# Editing a nanobody against a MaoC-like domain-containing protein

Our target is a MaoC-like domain-containing protein from unclassified Candidatus Melainabacteria.

Target sequence: MAYKINQEITPFQIEVDKYRPCYYAGASGDFNPIHIDNDFAKAVGLGGVILHGLCTMAYVYRAVMNNKDPEKLKKIKARFKGMVRPNDKLTVSGKVTAIENNLATIDLLATNQKNEHIITNACAAIEI

Starting nanobody, numbered sequentially along the chain: EVQLVESGGGLVQAGGSLRLSCVASGITLHRYGTAWYRQPPGNERDWVATIRFDTTYYADSVKGRFTVSRDNAKNTLYLQMNSLEPEDTATYYCWDAYNRIWGQGTLVTVSS

The predicted pose of the binder on its target:
């Protein structure tokens, strides 16, 4: 599929399973109690367990790649801005902002069901 | 120029209804989602409702009383507010996360 400036990527939508933080903790080995212990997460001011940032990054990666050749992804970055919680409904979207030297640069955003940003300074570069 | 302009606010008695509109200009309201927020006097903005494609999400405090909708032909987001309570008194804003812009707000006052 050809890239054009201002072209939007196909939005990637996912509901964060209630138990996703638990599953991801097991798979990643990251057992920080903010991801698994509701009482602990409340005690430190988070209001409850939150999803691992790297799991959120995996959703961003999936949105960008969307069945494309993985070797064509040359750069992907994001800063985590907002917390992701069990049962959140996320959408990852993006727009092509530049095409240079056979690279398309895509500005990315991810929002929850409240339309709040959960990442910032997010972009990808894909070889065309 | 890109902007969101809300209208339809005003004074209403408890139990009454209002319909708010948010008209976008310079952009098309995106299918990724737009949302209504409200700011009660002296308080922070609170999320009210989101419409994303054809799916709607509501804050618990308004569920069953408020309905968000979108008219793509008019490039307009709506919020139908029924069974209004004094606690619904606030300035209501629309928010487009894709274009990262807020509207100017429209004041709703619900009197007892």
């Amino acid at each position: 599929m050809a890239y054009k400036i201002n072209q939007e990527i196909t939005p990637f939508q996912i509901e964060v399973d209630k138990y996703r933080p638990c599953y991801y903790a097991g798979a990643s080995g990251d057992f920080n109690p903010i991801h698994i212990d509701n009482d602990f997460a409340k005690a430190v001011g988070l209001g409850g367990v939150i999803l691992h940032g790297l799991c959120t990054m995996a959703y961003v990666y999936r949105a960008v790649m969307n069945n494309k050749d993985p070797e064509k992804l040359k750069k992907i970055k994001a800063r985590f801005k907002g917390m992701v919680r069990p049962n959140d409904k996320l959408t990852v979207s993006g727009k092509v902002t530049a095409i240079e030297n056979n690279l398309a640069t895509i500005d990315l955003l991810a929002t929850n069901q409240k339309n709040e940003h959960i990442i910032t300074n997010a972009c990808a570069a894909i070889e065309i | 120029e890109v902007q969101l302009v809300e209208s339809g606010g005003g004074l209403v008695q408890a139990g009454g209804s209002l319909r708010l509109s948010c008209v976008a200009s310079g952009i098309t309201l995106h299918r990724y989602g737009t949302a209504w927020y409200r700011q009660p006097p002296g308080n922070e903005r609170d999320w009210v409702a989101t419409i994303r494609f054809d799916t709607t999400y509501y804050a618990d405090s308004v569920k069953g009383r408020f309905t968000v909708s979108r008219d793509n032909a008019k490039n307009t987001l709506y919020l139908q507010m029924n069974s209004l309570e004094p606690e619904d008194t606030a300035t209501y804003y629309c928010w487009d996360a894709y274009n990262r812009i807020w509207g100017q707000g429209t004041l709703v006052t619900v009197s007892s």

Every structure and effect we discuss comes from computational prediction, and none has been confirmed by experiment.

## 1. T50Y

We begin with T50Y in CDR2, and the predicted effect is strongly negative. In our reference, the starting design, T50 hydrogen-bonds to the backbone of target Q113. With tyrosine, the nanobody finds no reliable placement. Perhaps the ring is too long for a spot where a short hydroxyl already reaches the target.

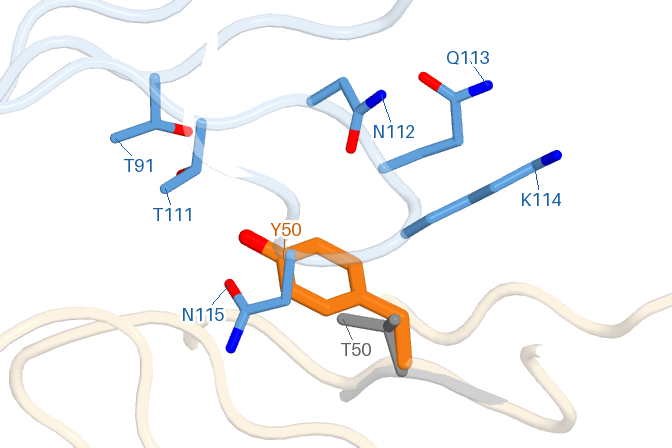
T50Y laid onto the reference pose near target Q113, K114 and N115, with the old side chain gray, the new one orange and target residues blue. Each close-up shows one of several predicted models, with close polar atoms joined by dashes; the text follows the consensus of the predictions, so the two can differ.

## 2. A97L

A97L, in CDR3, also ranks far worse. The alanine rests against target N115 while its backbone hydrogen-bonds to target H117. The leucine mutant has no dependable pose, so we can only infer that this close approach leaves little room for bulk.

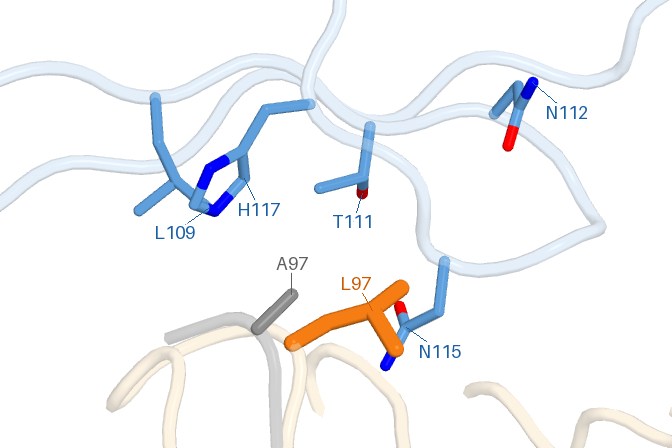
A97L laid onto the reference pose near target L109, N115 and H117.

## 3. R52A

R52A, back in CDR2, is predicted to be very harmful. The arginine hydrogen-bonds to target T91 and T111 and to the backbone of K89 and N112. A methyl group can make none of those bonds, which may be why the binding pose becomes uncertain.

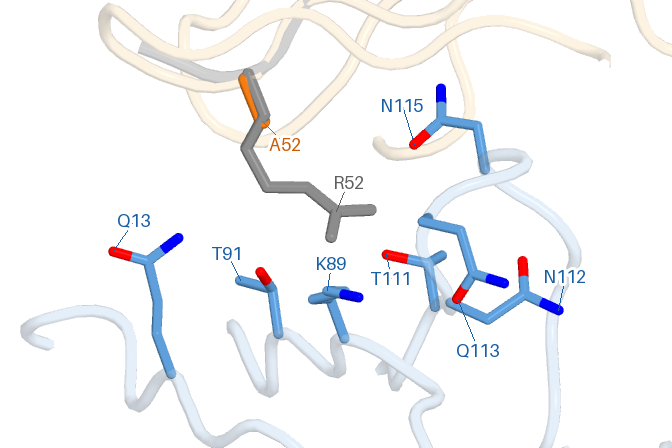
R52A laid onto the reference pose near target K89, T91, T111 and N112.

## 4. W95Q

For W95Q, in CDR3, the predicted effect is positive. Tryptophan lies against target N115 and H117 and hydrogen-bonds to the N115 backbone. Glutamine gives up H117, keeps both contacts with N115 and adds a hydrogen bond to its side chain. Two amides can donate and accept bonds between them, a plausible reason for the gain. This mutant becomes the reference.

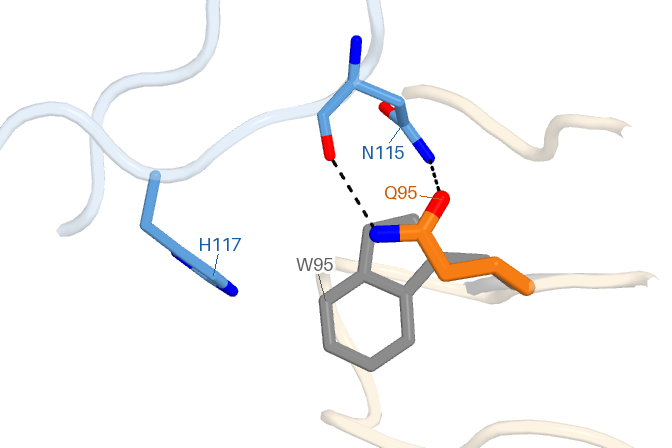
W95Q beside target N115 and H117.

## 5. R52N and T56Q

Next come R52N and T56Q, both in CDR2, and the pair is superior by the score. N52 makes fewer bonds than arginine but still touches and hydrogen-bonds to target T91. Position 56 has no lasting target contact with either residue.

Nearby, binder F53 settles against target T91 and S93, although binder Y32 loses target P11. A shorter polar residue may let the loop sit closer, but we cannot divide the credit. We carry both edits into the reference.

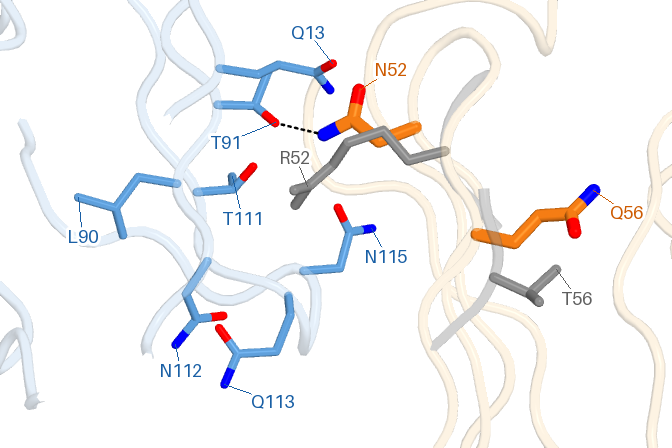
R52N and T56Q with target Q13, T91 and T111.

## 6. G33Y and Q95T

G33Y in CDR1, together with Q95T, ranks far worse. Both original residues hydrogen-bond to target N115, the glycine through its backbone. The mutant cannot be placed with confidence. Tyrosine may crowd that asparagine, or threonine may fall short of it.

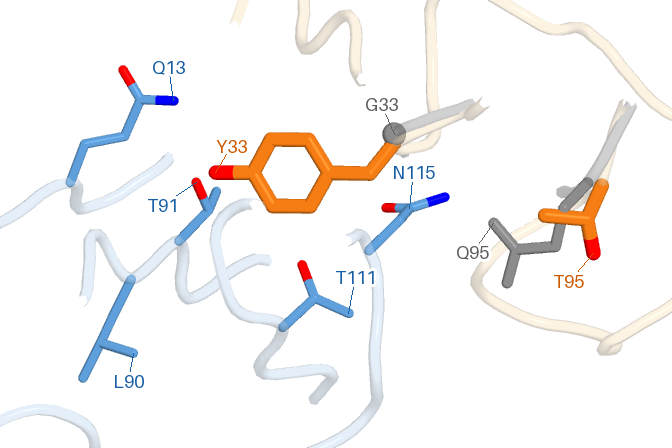
G33Y and Q95T laid onto the reference pose near target T91, T111 and N115.

## 7. N52R and Q95W

Restoring two starting residues, N52R and Q95W, is predicted to be very harmful. Arginine recovers its bonds to target K89, T111 and N112. However, position 95 loses its bond to the target N115 side chain, and binder F53 leaves target T91 and S93. Notice that a richer hydrogen-bond network at one position need not make a better interface.

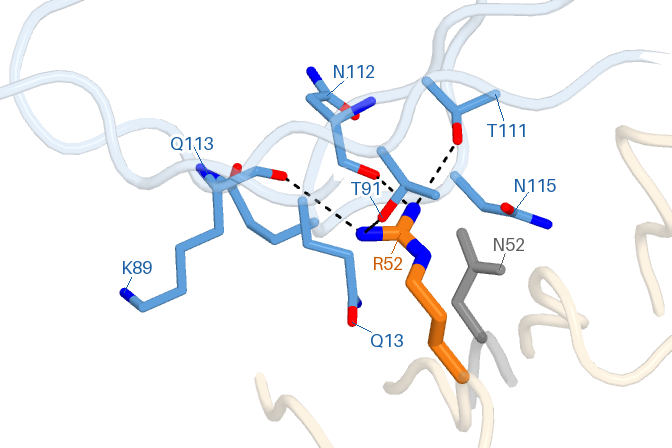
N52R with target K89, T91, T111 and N112.

## 8. G33S and Q95W

With G33S and Q95W, the predicted effect is strongly negative. Again both edits fall on partners of target N115, and no trustworthy pose emerges. Tryptophan has fitted here before alongside glycine, so we might suspect that even serine is awkward at 33, though this pair does not prove it.

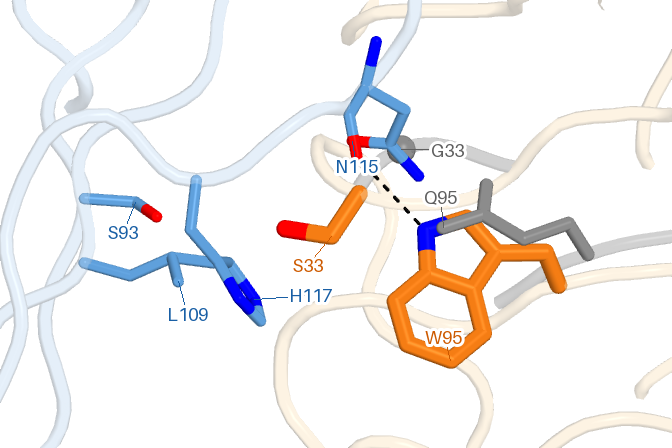
Q95W and G33S near target S93, L109, N115 and H117.

## 9. Q95W and R100K

Q95W with R100K, both in CDR3, is far inferior by the score. In the reference, R100 leans on target H117, despite the like charge of target K81 nearby. The mutant docks differently: K100 has no steady partner, and W95 bonds to the backbone of target A43. Disturbing the N115 and H117 contacts together may release the loop.

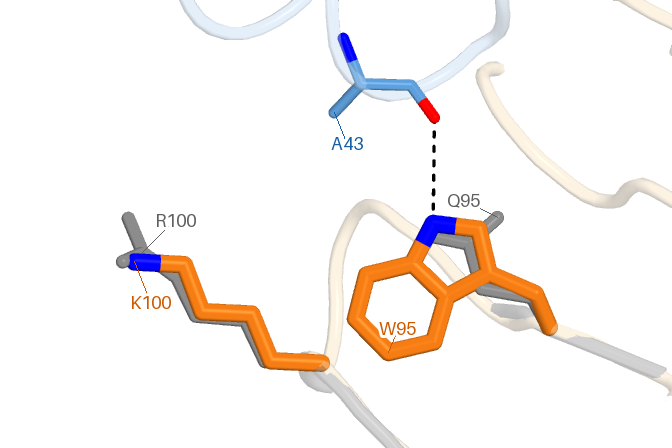
Q95W and R100K near target A43, with the old binder laid onto the new pose.

## 10. Q95W

Now we take Q95W alone, and it ranks worse. Tryptophan regains target H117 but loses the bond to the N115 side chain, and binder A35 and T50 stop pressing on N115. Binder T34 and N52 pick up bonds to it, evidently without compensating. This supports glutamine at 95, and suggests that the partner edits added to the larger losses in the last three mutants.

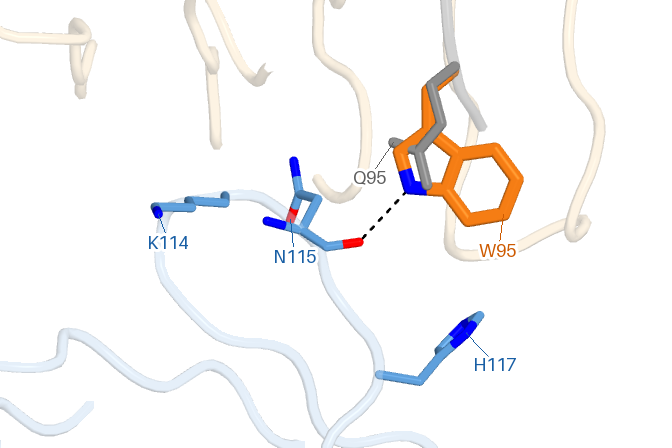
Q95W beside target K114, N115 and H117.

## 11. R31W and G33A

R31W and G33A, both in CDR1, are predicted to be very harmful. R31 forms a salt bridge with target E8, whereas the uncharged tryptophan finds no stable contact. A33 keeps the backbone bond to target N115, but binder T55 loses its bond to target Q13. The missing charge pair is a likely cost, and the added methyl could contribute too.

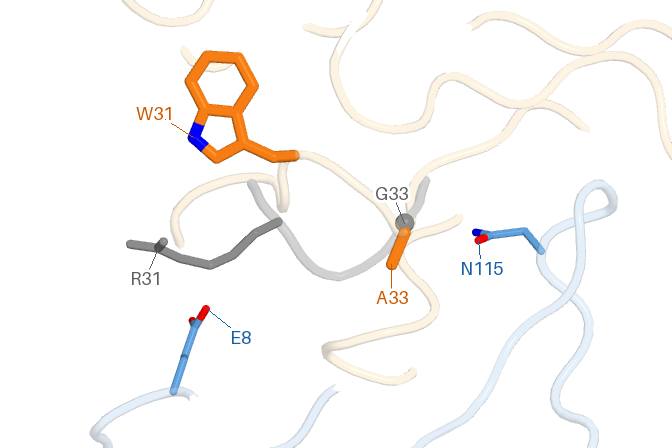
R31W and G33A with target E8 and N115.

## 12. A35H and Y57H

A35H in CDR1, with Y57H in CDR2, has a strongly negative predicted effect. A35 sits against target N115, and Y57 lies on target K89 and Q113. With no convincing pose for the mutant, we cannot tell whether crowding at 35 or a smaller ring at 57 matters more.

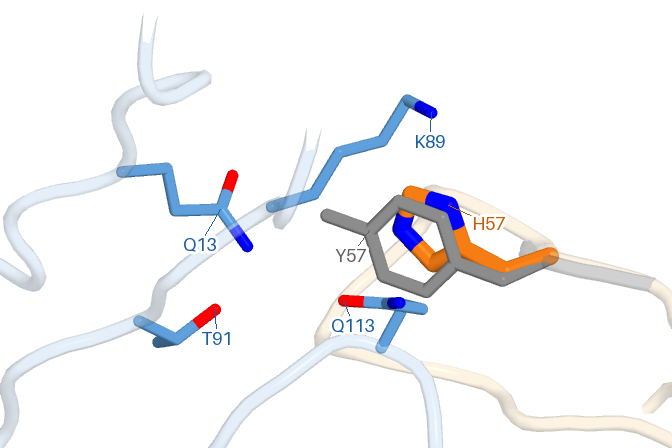
Y57H laid onto the reference pose near target K89 and Q113.

## 13. N52S and F53Q

The CDR2 pair N52S and F53Q is inferior by the score. Serine bonds to target Q13 in place of T91. F53 covers target P11, T91 and S93, while glutamine only grazes P11. Both edits give up contact with T91, and a flexible amide probably covers this patch less well than a flat ring.

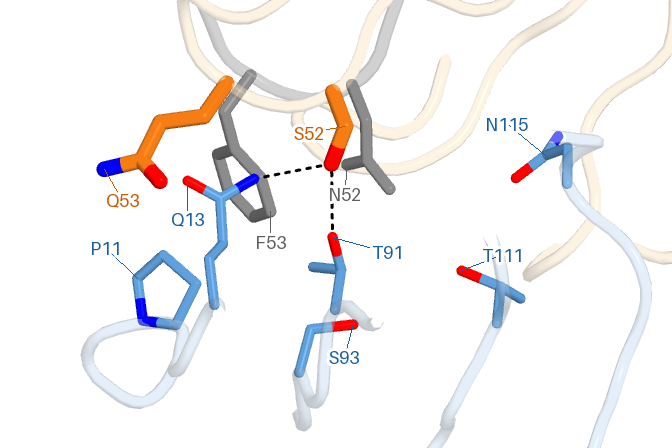
N52S and F53Q with target P11, Q13, T91 and S93.

## 14. Y32F

Y32F, in CDR1, is predicted to be helpful. Tyrosine touches and hydrogen-bonds to target E8. Phenylalanine loses that bond but spreads across target E8, S93, G94, K95 and L109. Removing the hydroxyl seems to let the ring settle onto the strands.

Its neighbors adjust as well: the backbone of binder R31 bonds to target E8, binder H30 rests on target K95, and binder Y98 bonds to target D107, although binder F53 loses target T91. This mutant is our new reference.

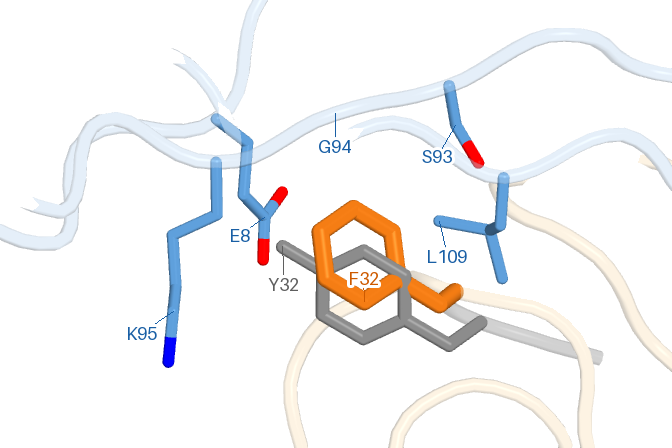
Y32F with target E8, S93, G94, K95 and L109.

## 15. R31L

For R31L, in CDR1, the predicted effect is negative. Arginine lies along target E8 and bonds to it through the backbone, while leucine hardly reaches it. Binder H30 also stops leaning on target K95. A long, positive side chain probably suits this acidic neighbor better than a branched hydrocarbon.

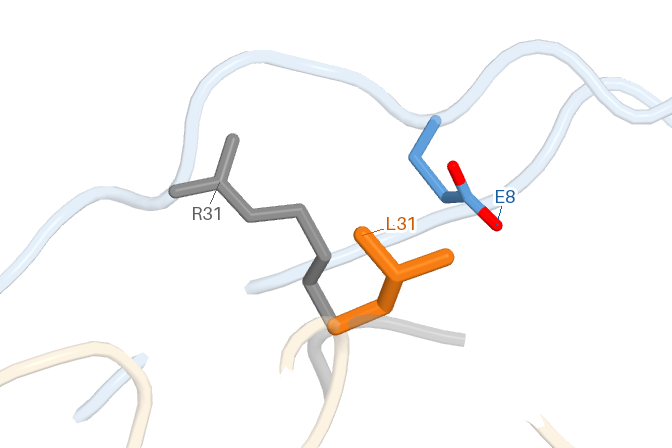
R31L beside target E8.

## 16. T55S and Y98H

T55S in CDR2, with Y98H in CDR3, ranks worse. Serine preserves the hydrogen bond to target Q13. Y98 covers target K95, D107 and L109 and bonds to D107, but histidine only brushes K95 and L109. The contacts point toward the shorter ring as the cost, though neither edit is tested alone.

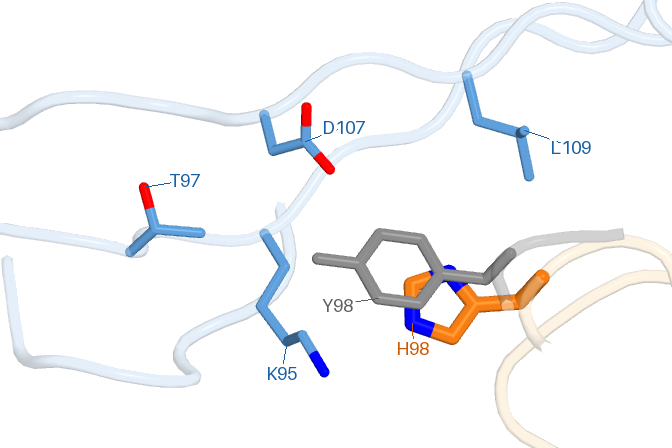
Y98H with target K95, D107 and L109.

## 17. H30D and R31I

H30D and R31I, in CDR1, are far inferior by the score. H30 hydrogen-bonds to target E8 and K95, and R31 also holds E8. Neither replacement keeps a steady contact, and the pose shifts. Adding a negative charge near E8 while removing a positive one may push the loop away.

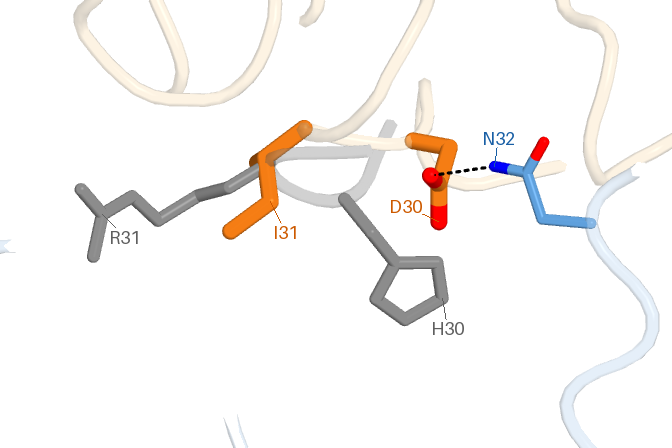
H30D and R31I with target N32, showing the old binder laid onto the new pose.

## What the predictions favor

Our best design is mutant 14, carrying Y32F, R52N, T56Q and W95Q. It ranks far better than the start, and its interface is predicted with confidence.

Final sequence: EVQLVESGGGLVQAGGSLRLSCVASGITLHRFGTAWYRQPPGNERDWVATINFDTQYYADSVKGRFTVSRDNAKNTLYLQMNSLEPEDTATYYCQDAYNRIWGQGTLVTVSS

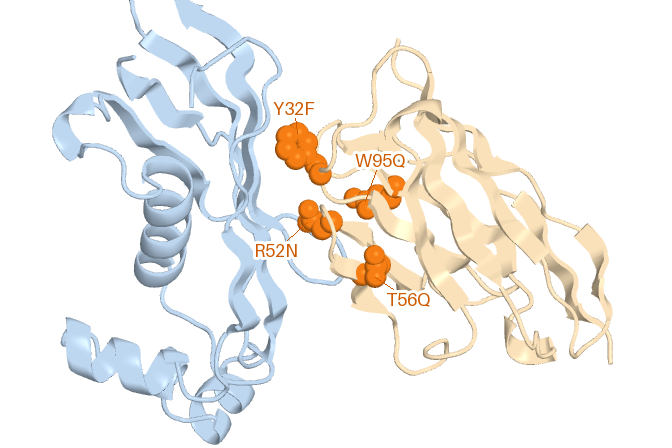
The final complex, with the target pale blue, the binder pale orange and the changed side chains as orange spheres.

The predictions favor a close fit around the target loop from Q113 to H117. Binder Q95 offers N115 a matching amide, small residues at 33, 35, 50 and 97 line the loop, and R100 meets H117. Framework Y37 and W47, never edited here, hold target K114.

Across the target's strands, the predictions favor aromatic rings: binder F32 over S93 to K95, F53 on P11 and S93, Y57 on K89, and Y98 on L109 with its hydroxyl available to D107. Binder 52 does best as asparagine, bonding to target T91 and T111, while H30 and R31 suit target E8.

On this computed evidence, we avoid added bulk around target N115, alanine at binder 52, and hydrophobic or acidic replacements facing target E8. Positions changed only in pairs remain the least certain.